Designing a binder for a DUF1033 family protein

The site on this DUF1033 family protein from Bacillota mixes exposed aromatic rings with many acidic side chains. A binder has to cover the rings without stranding the nearby charges away from water.

Target sequence: MAKWNVYLTKGEYEPWWFFEEWETSIQADYSFSEKEQALAKYQELAEELLRNYPNHQTKKDCILAAWNEEEIEYCEDCEDDIQTFHGLILFLDGEVYQPTPEEKETIFKTVLTFA

Starting design, an 84-residue minibinder: GEYVEEVNLEEFEEFLEELEEEAKRRGLKFEIEEAYPLGNYYDLVYAFKDKDGKIVLYVVFRFLRYDEETNRYLKIVARIYRAR

Here is the predicted structure of the unmutated complex.
């Protein structure tokens, strides 16, 4: 049985690095057994991030970073303010989902076009 | 990250050479992954990779405290993370 996860993240790094303990950045975890439900949630959240944040970047086909330059956080060991990033990640069975070429042209087109 | 160390600008290239030598001793490669200018600061991401190209560690150098008079960053912080 497949397990789909749609993650929203918030942290000091872009969401595609997956440094050890990256899971502490997860703000929401939407879990589904059916692909269509996961893709629908992913698209809903992607459109919300693209609407609400002026800066975006996409990597690994469907990992979206979104940020506002004014949303910063003091970093004590840096002695400076650093950027807060919001992320959207799609997993299938514990791995980053890799869309088919057809899915890139349809479901993921908005995210990939504005990346 | 797990380990944070301040690195001065003059020692940065020597520090990279030390990391590259350590990679060689362990049968790994040490390579740049990406550089991110982020307004007032700049992240430079390196990785240790095994023979199959799998990343085992990241080293993130964060260049901080940009000085507009000299057009230089005044502080470097290195952070080391295990890969997922």
């Amino acid at each position: 049985m497949a397990k789909w996860n749609v993650y929203l993240t918030k942290g000091e790094y872009e969401p595609w690095w997956f440094f050890e303990e990256w899971e502490t950045s997860i703000q929401a975890d939407y879990s589904f057994s059916e692909k269509e439900q996961a893709l629908a949630k992913y698209q809903e959240l992607a459109e919300e991030l693209l609407r609400n944040y002026p800066n975006h970047q996409t990597k690994k086909d469907c990992i979206l970073a979104a940020w506002n330059e004014e949303e910063i956080e003091y970093c004590e060991d840096c002695e400076d303010d650093i950027q807060t990033f919001h992320g959207l990640i799609l997993f299938l069975d514990g791995e980053v989902y890799q869309p088919t070429p057809e899915e890139k042209e349809t479901i993921f087109k908005t995210v990939l076009t504005f990346a | 990250g797990e380990y944070v160390e301040e690195v001065n600008l003059e020692e940065f290239e020597e520090f990279l050479e030390e990391l590259e030598e350590e990679a060689k001793r362990r049968g790994l490669k040490f390579e740049i992954e990406e550089a991110y200018p982020l307004g007032n600061y700049y992240d430079l991401v390196y990785a240790f990779k095994d023979k199959d190209g799998k990343i085992v560690l990241y080293v993130v150098f964060r260049f901080l405290r940009y000085d507009e008079e000299t057009n230089r960053y005044l502080k470097i912080v290195a952070r080391i993370y295990r890969a997922r």

All structures and changes in binding here come from a computer model assessing predicted interfaces, and none is measured. Each candidate is built from and compared with the baseline, the best design so far. Edited residues always belong to the binder.

1. What does Y81→M/R82→K do? Y81 hydrogen-bonds to target Y13 and lies against Y13 and F19. R82 pairs with target E20 through both backbone and salt bridge. Result: predicted affinity is lower. The packing and backbone pairing survive, but both side-chain polar links disappear, and either loss could contribute.

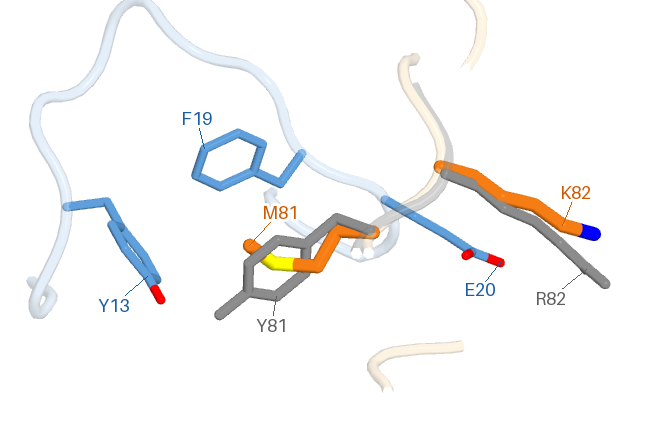
Y81→M/R82→K beside target Y13, F19 and E20, with old side chains gray, new ones orange and target residues blue. These views use one predicted model apiece and draw its polar contacts as dashes; the text goes by what most predictions agree on, which may be fewer bonds.

2. How does R62→H/R79→Y fare? Both arginines form salt bridges with target E12. R62 also touches I82, while R79 bonds to D77 and Y13. Result: computed binding goes down sharply. The model cannot place the binder reliably, perhaps because two largely neutral rings leave this acidic patch without partners.

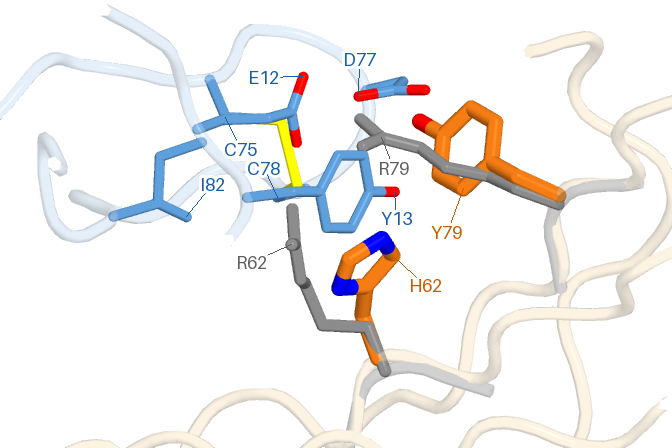
R62→H/R79→Y laid onto the baseline pose near target E12, Y13, D77 and I82.

3. What follows from E33→D/Y41→I/R84→E? E33 touches target W17, and Y41 rests on I82 and Q83, bonding to the Q83 backbone. R84 contacts target F18, W22, F91, G94 and E95. Result: the candidate is predicted to bind far worse. The binder shifts, and none of the new residues holds a contact. Charge reversal near target E95 is one plausible cause among several.

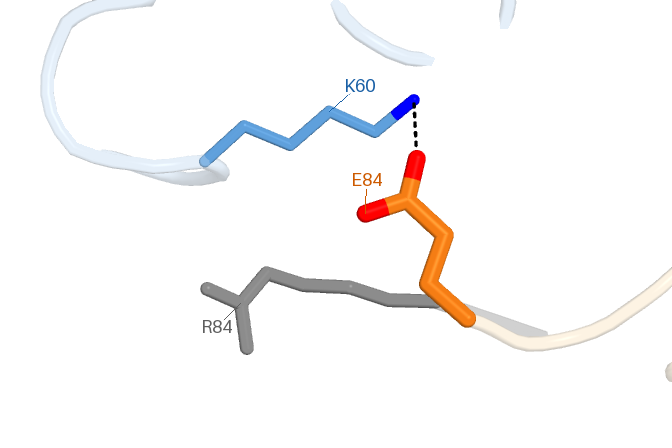
R84→E near target K60, with the old binder laid onto the new pose.

4. Does V4→Y/Y81→W change anything? V4 touches target D77, and Y81 sits on Y13 and F19, hydrogen-bonding to Y13. Result: predicted affinity is about the same. Y4 finds no lasting partner. W81 loses the hydrogen bond but also reaches target E20, so its broader ring may compensate.

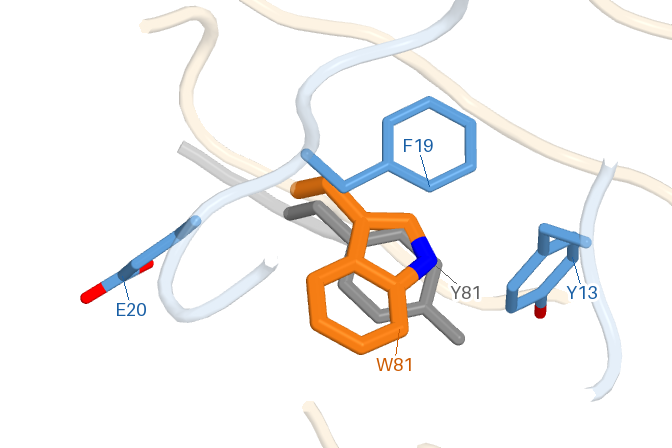
Y81→W with target Y13, F19 and E20.

5. What about D43→R/V60→T? D43 only grazes target Y13, and V60 lies against F19. Result: predicted binding is stronger, and this becomes the baseline. R43 rests on target Y13, forms a salt bridge with E14 and bonds to the E12 backbone. T60 keeps the F19 contact and hydrogen-bonds to Y13. Trading an acid for a base probably suits this acidic loop, though the new hydroxyl may help too.

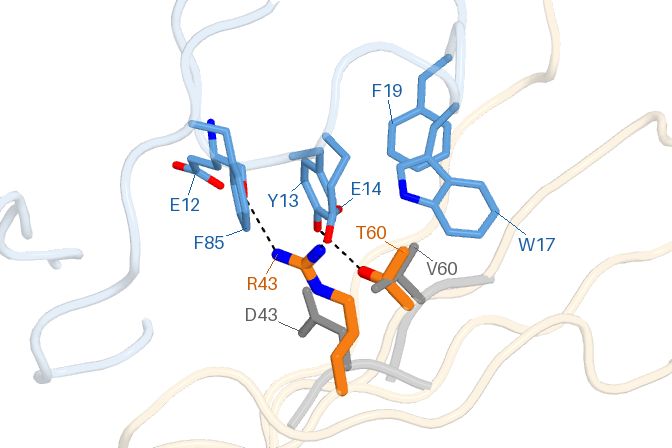
D43→R/V60→T among target E12, Y13, E14 and F19.

6. How does L38→I/K75→M/R79→H compare? L38 touches target F85. K75 bonds to the backbone of target D77 and C78 and pairs with E79, while R79 pairs with E12 and D77. Result: computed binding falls steeply. I38 adds contacts with target W67 and Q83, but M75 and H79 disengage. The lost salt bridges likely outweigh any extra packing.

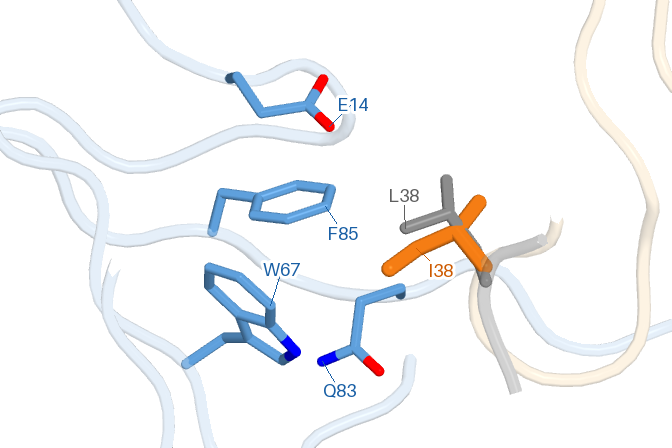
L38→I beside target W67, Q83 and F85.

7. What happens with L64→F? L64 rests against target C78. Result: the edit is computed to be favorable and joins the baseline. F64 keeps that contact and extends to target D80 and I82, suggesting that the larger ring covers surface leucine left open.

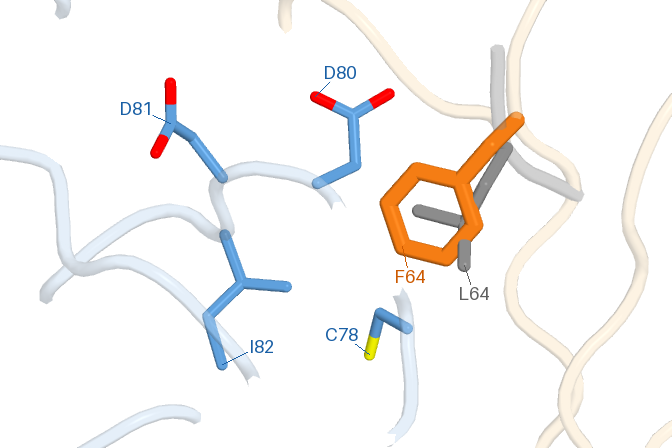
L64→F with target C78, D80 and I82.

8. What comes of Y36→K/L44→E/I55→V? Y36 touches and hydrogen-bonds to target E14, while L44 and I55 have no regular target partners. Result: predicted affinity is higher, and all three edits carry forward. K36 forms a salt bridge with target E14, bonds to Q57 and lies along W67. E44 and V55 stay out of contact, so lysine is the likeliest contributor, although it is not tested alone.

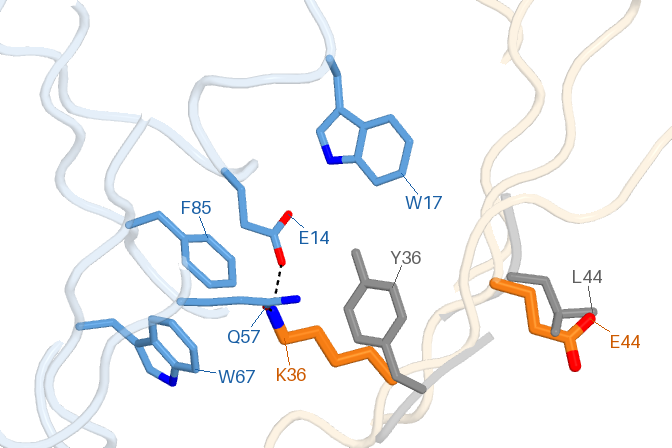
Y36→K/L44→E, shown with target E14, Q57 and W67.

9. What does T60→A do? T60 touches and hydrogen-bonds to target Y13. Result: predicted binding is much weaker. A60 still touches the ring but cannot make the bond. Since the earlier valine also lacked a hydroxyl, the loss of branched bulk may matter as well.

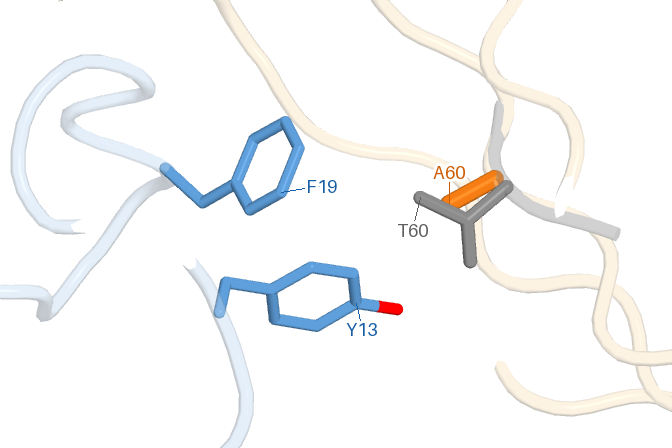
T60→A beside target Y13 and F19.

10. How does E2→Y/R84→K fare? E2 sits near the like-charged target E21. R84 pairs backbones with target F18, touches F18 and W22, and bonds to the G94 backbone. Result: computed binding goes down. Y2 removes the like-charge pairing but gains no partner. K84 keeps the F18 and W22 contacts and misses G94, possibly because lysine is shorter.

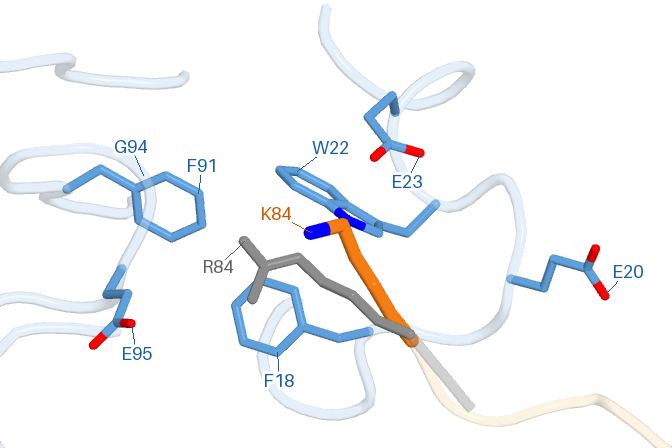
R84→K near target F18, W22 and G94.

11. What about Y41→N/Y81→F? Y41 covers target I82 and Q83 and bonds to the Q83 backbone, while Y81 bonds to Y13 and touches Y13 and F19. Result: this candidate is predicted to bind worse. N41 merely brushes target D81, and binder N40 loses its bonds to D80 and D81. F81 packs as before without the hydrogen bond. Either edit could be responsible.

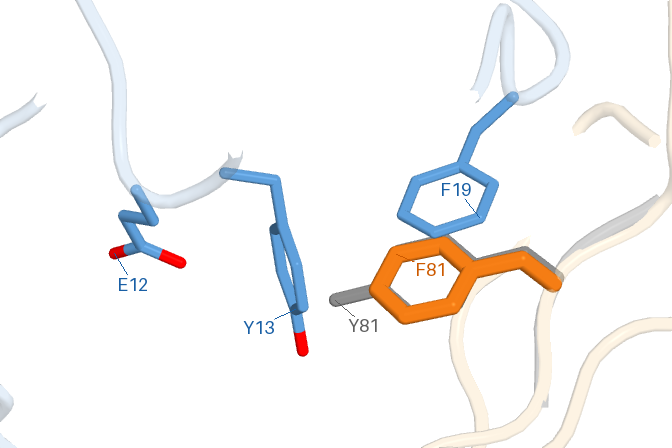
Y81→F with target E12, Y13 and F19.

12. What follows from E34→Y/Y81→L/R84→L? E34 touches target W17 near the like-charged E14. Y81 engages target Y13 and F19, and R84 holds F18, W22 and G94. Result: the combination is computed to be unfavorable. Y34 retains W17, L81 packs without hydrogen-bonding, and L84 makes only glancing contact. Those losses probably exceed any relief from repulsion.

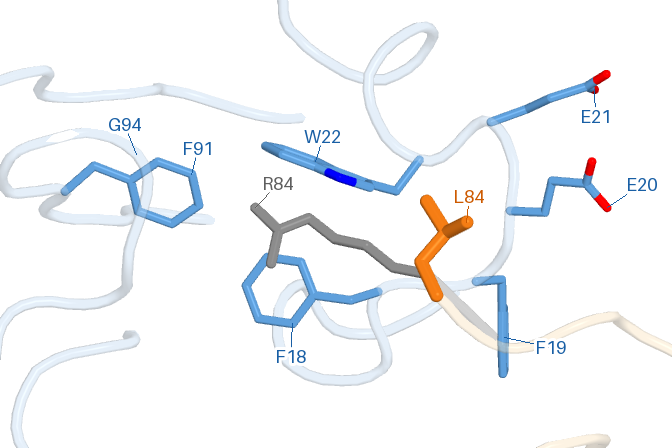
R84→L near target F18, W22 and G94.

13. How does G1→N/R43→K/R62→H compare? G1 skims target E20, E21, W22 and T24. R43 engages target Y13 and E14, and R62 bonds to E12 and Y13 while touching I82. Result: predicted affinity is far lower. No dependable binding arrangement emerges. R62→H also appears in candidate 2, which makes it a suspect, but it is never isolated.

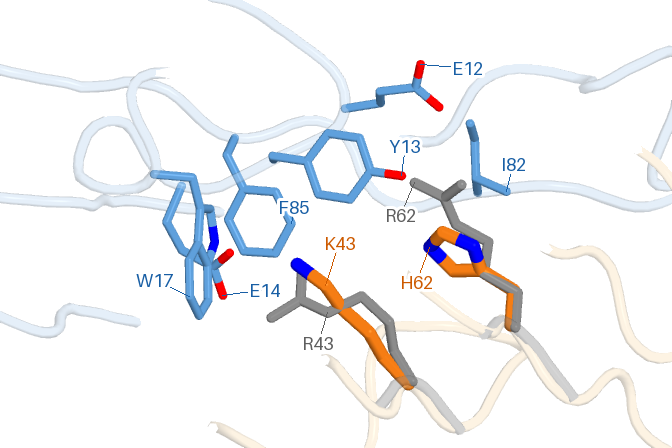
R43→K/R62→H laid onto the baseline pose near target E12, Y13, E14 and I82.

14. What happens with R82→Y? R82 lies along target E20, sharing a backbone hydrogen bond and a salt bridge. Result: computed binding drops greatly. The binder's placement becomes uncertain. Lysine also loses the salt bridge in candidate 1 with a milder outcome, so tyrosine's bulk or lack of charge may add to the cost.

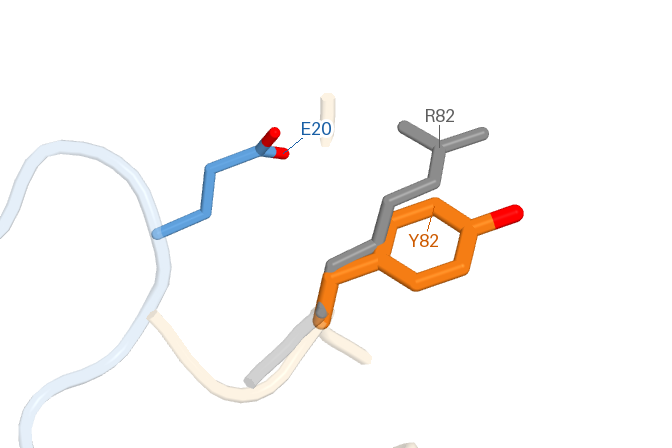
R82→Y laid onto the baseline pose beside target E20.

15. What does R79→L do? R79 forms a salt bridge with target E12. Result: the design is predicted to bind much worse. The model settles on no trustworthy complex. Together with the tyrosine and histidine variants, this single edit suggests that the position needs a long, positive side chain.

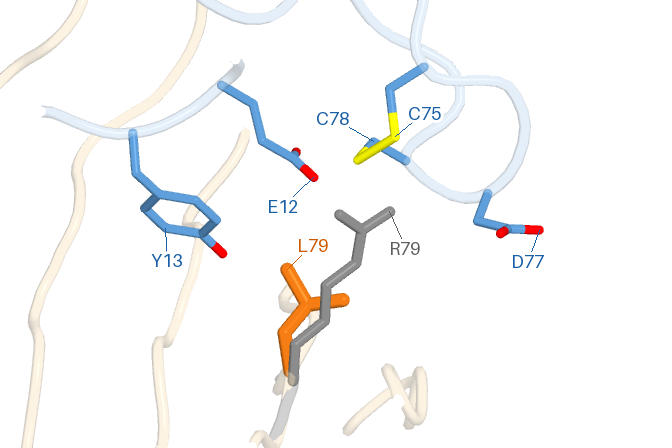
R79→L laid onto the baseline pose near target E12, Y13 and D77.

16. What comes of N40→Y/Y81→M? N40 hydrogen-bonds to target D80 and the D81 backbone, and Y81 engages Y13 and F19. Result: predicted binding is weaker. Y40 trades those bonds for contact with target I72, and M81 touches only F19. Both positions give up polar links, which plausibly explains the decline.

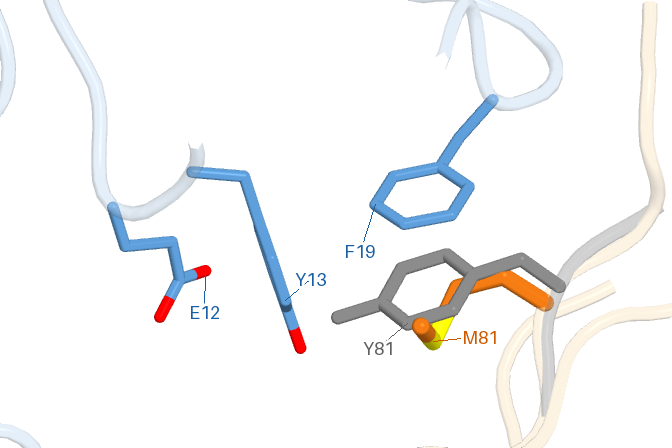
Y81→M with target E12, Y13 and F19.

The best design is candidate 8, carrying Y36→K/D43→R/L44→E/I55→V/V60→T/L64→F. Its modelled interface is confident, and its predicted affinity is far higher than that of the starting design.

Final sequence: GEYVEEVNLEEFEEFLEELEEEAKRRGLKFEIEEAKPLGNYYREVYAFKDKDGKVVLYVTFRFFRYDEETNRYLKIVARIYRAR

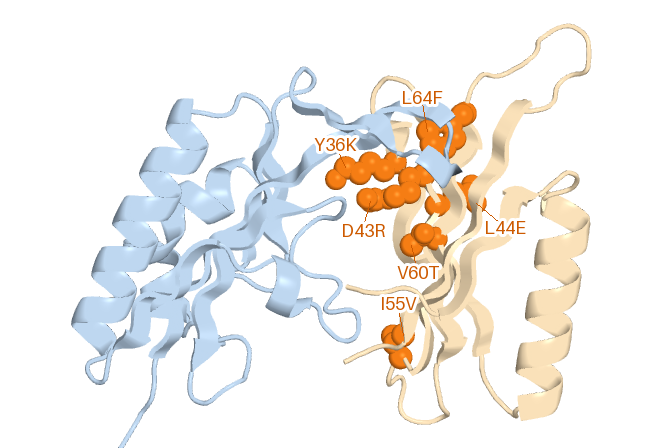
The final complex, with the target pale blue, the binder pale orange and side chains that differ from the start as orange spheres.

The predictions favor long, positive side chains facing this target's acids: binder R62 and R79 at target E12, K36 and R43 at E14, R82 at E20, and K75 at E79. Among these, single edits directly support R79 and R82. They also support T60, a small, branched hydrogen-bonding partner for target Y13, and F64, a broad ring over target C78, D80 and I82.

Evidence from combined edits favors a large aromatic at binder position 81 against target Y13 and F19, Y41 over I82 and Q83, N40 beside D80, and R84 reaching from F18 to G94. The changes to avoid are neutralizing or reversing the interface's positive charges, shrinking binder position 60, and trading hydrogen bonds or salt bridges for small gains in packing.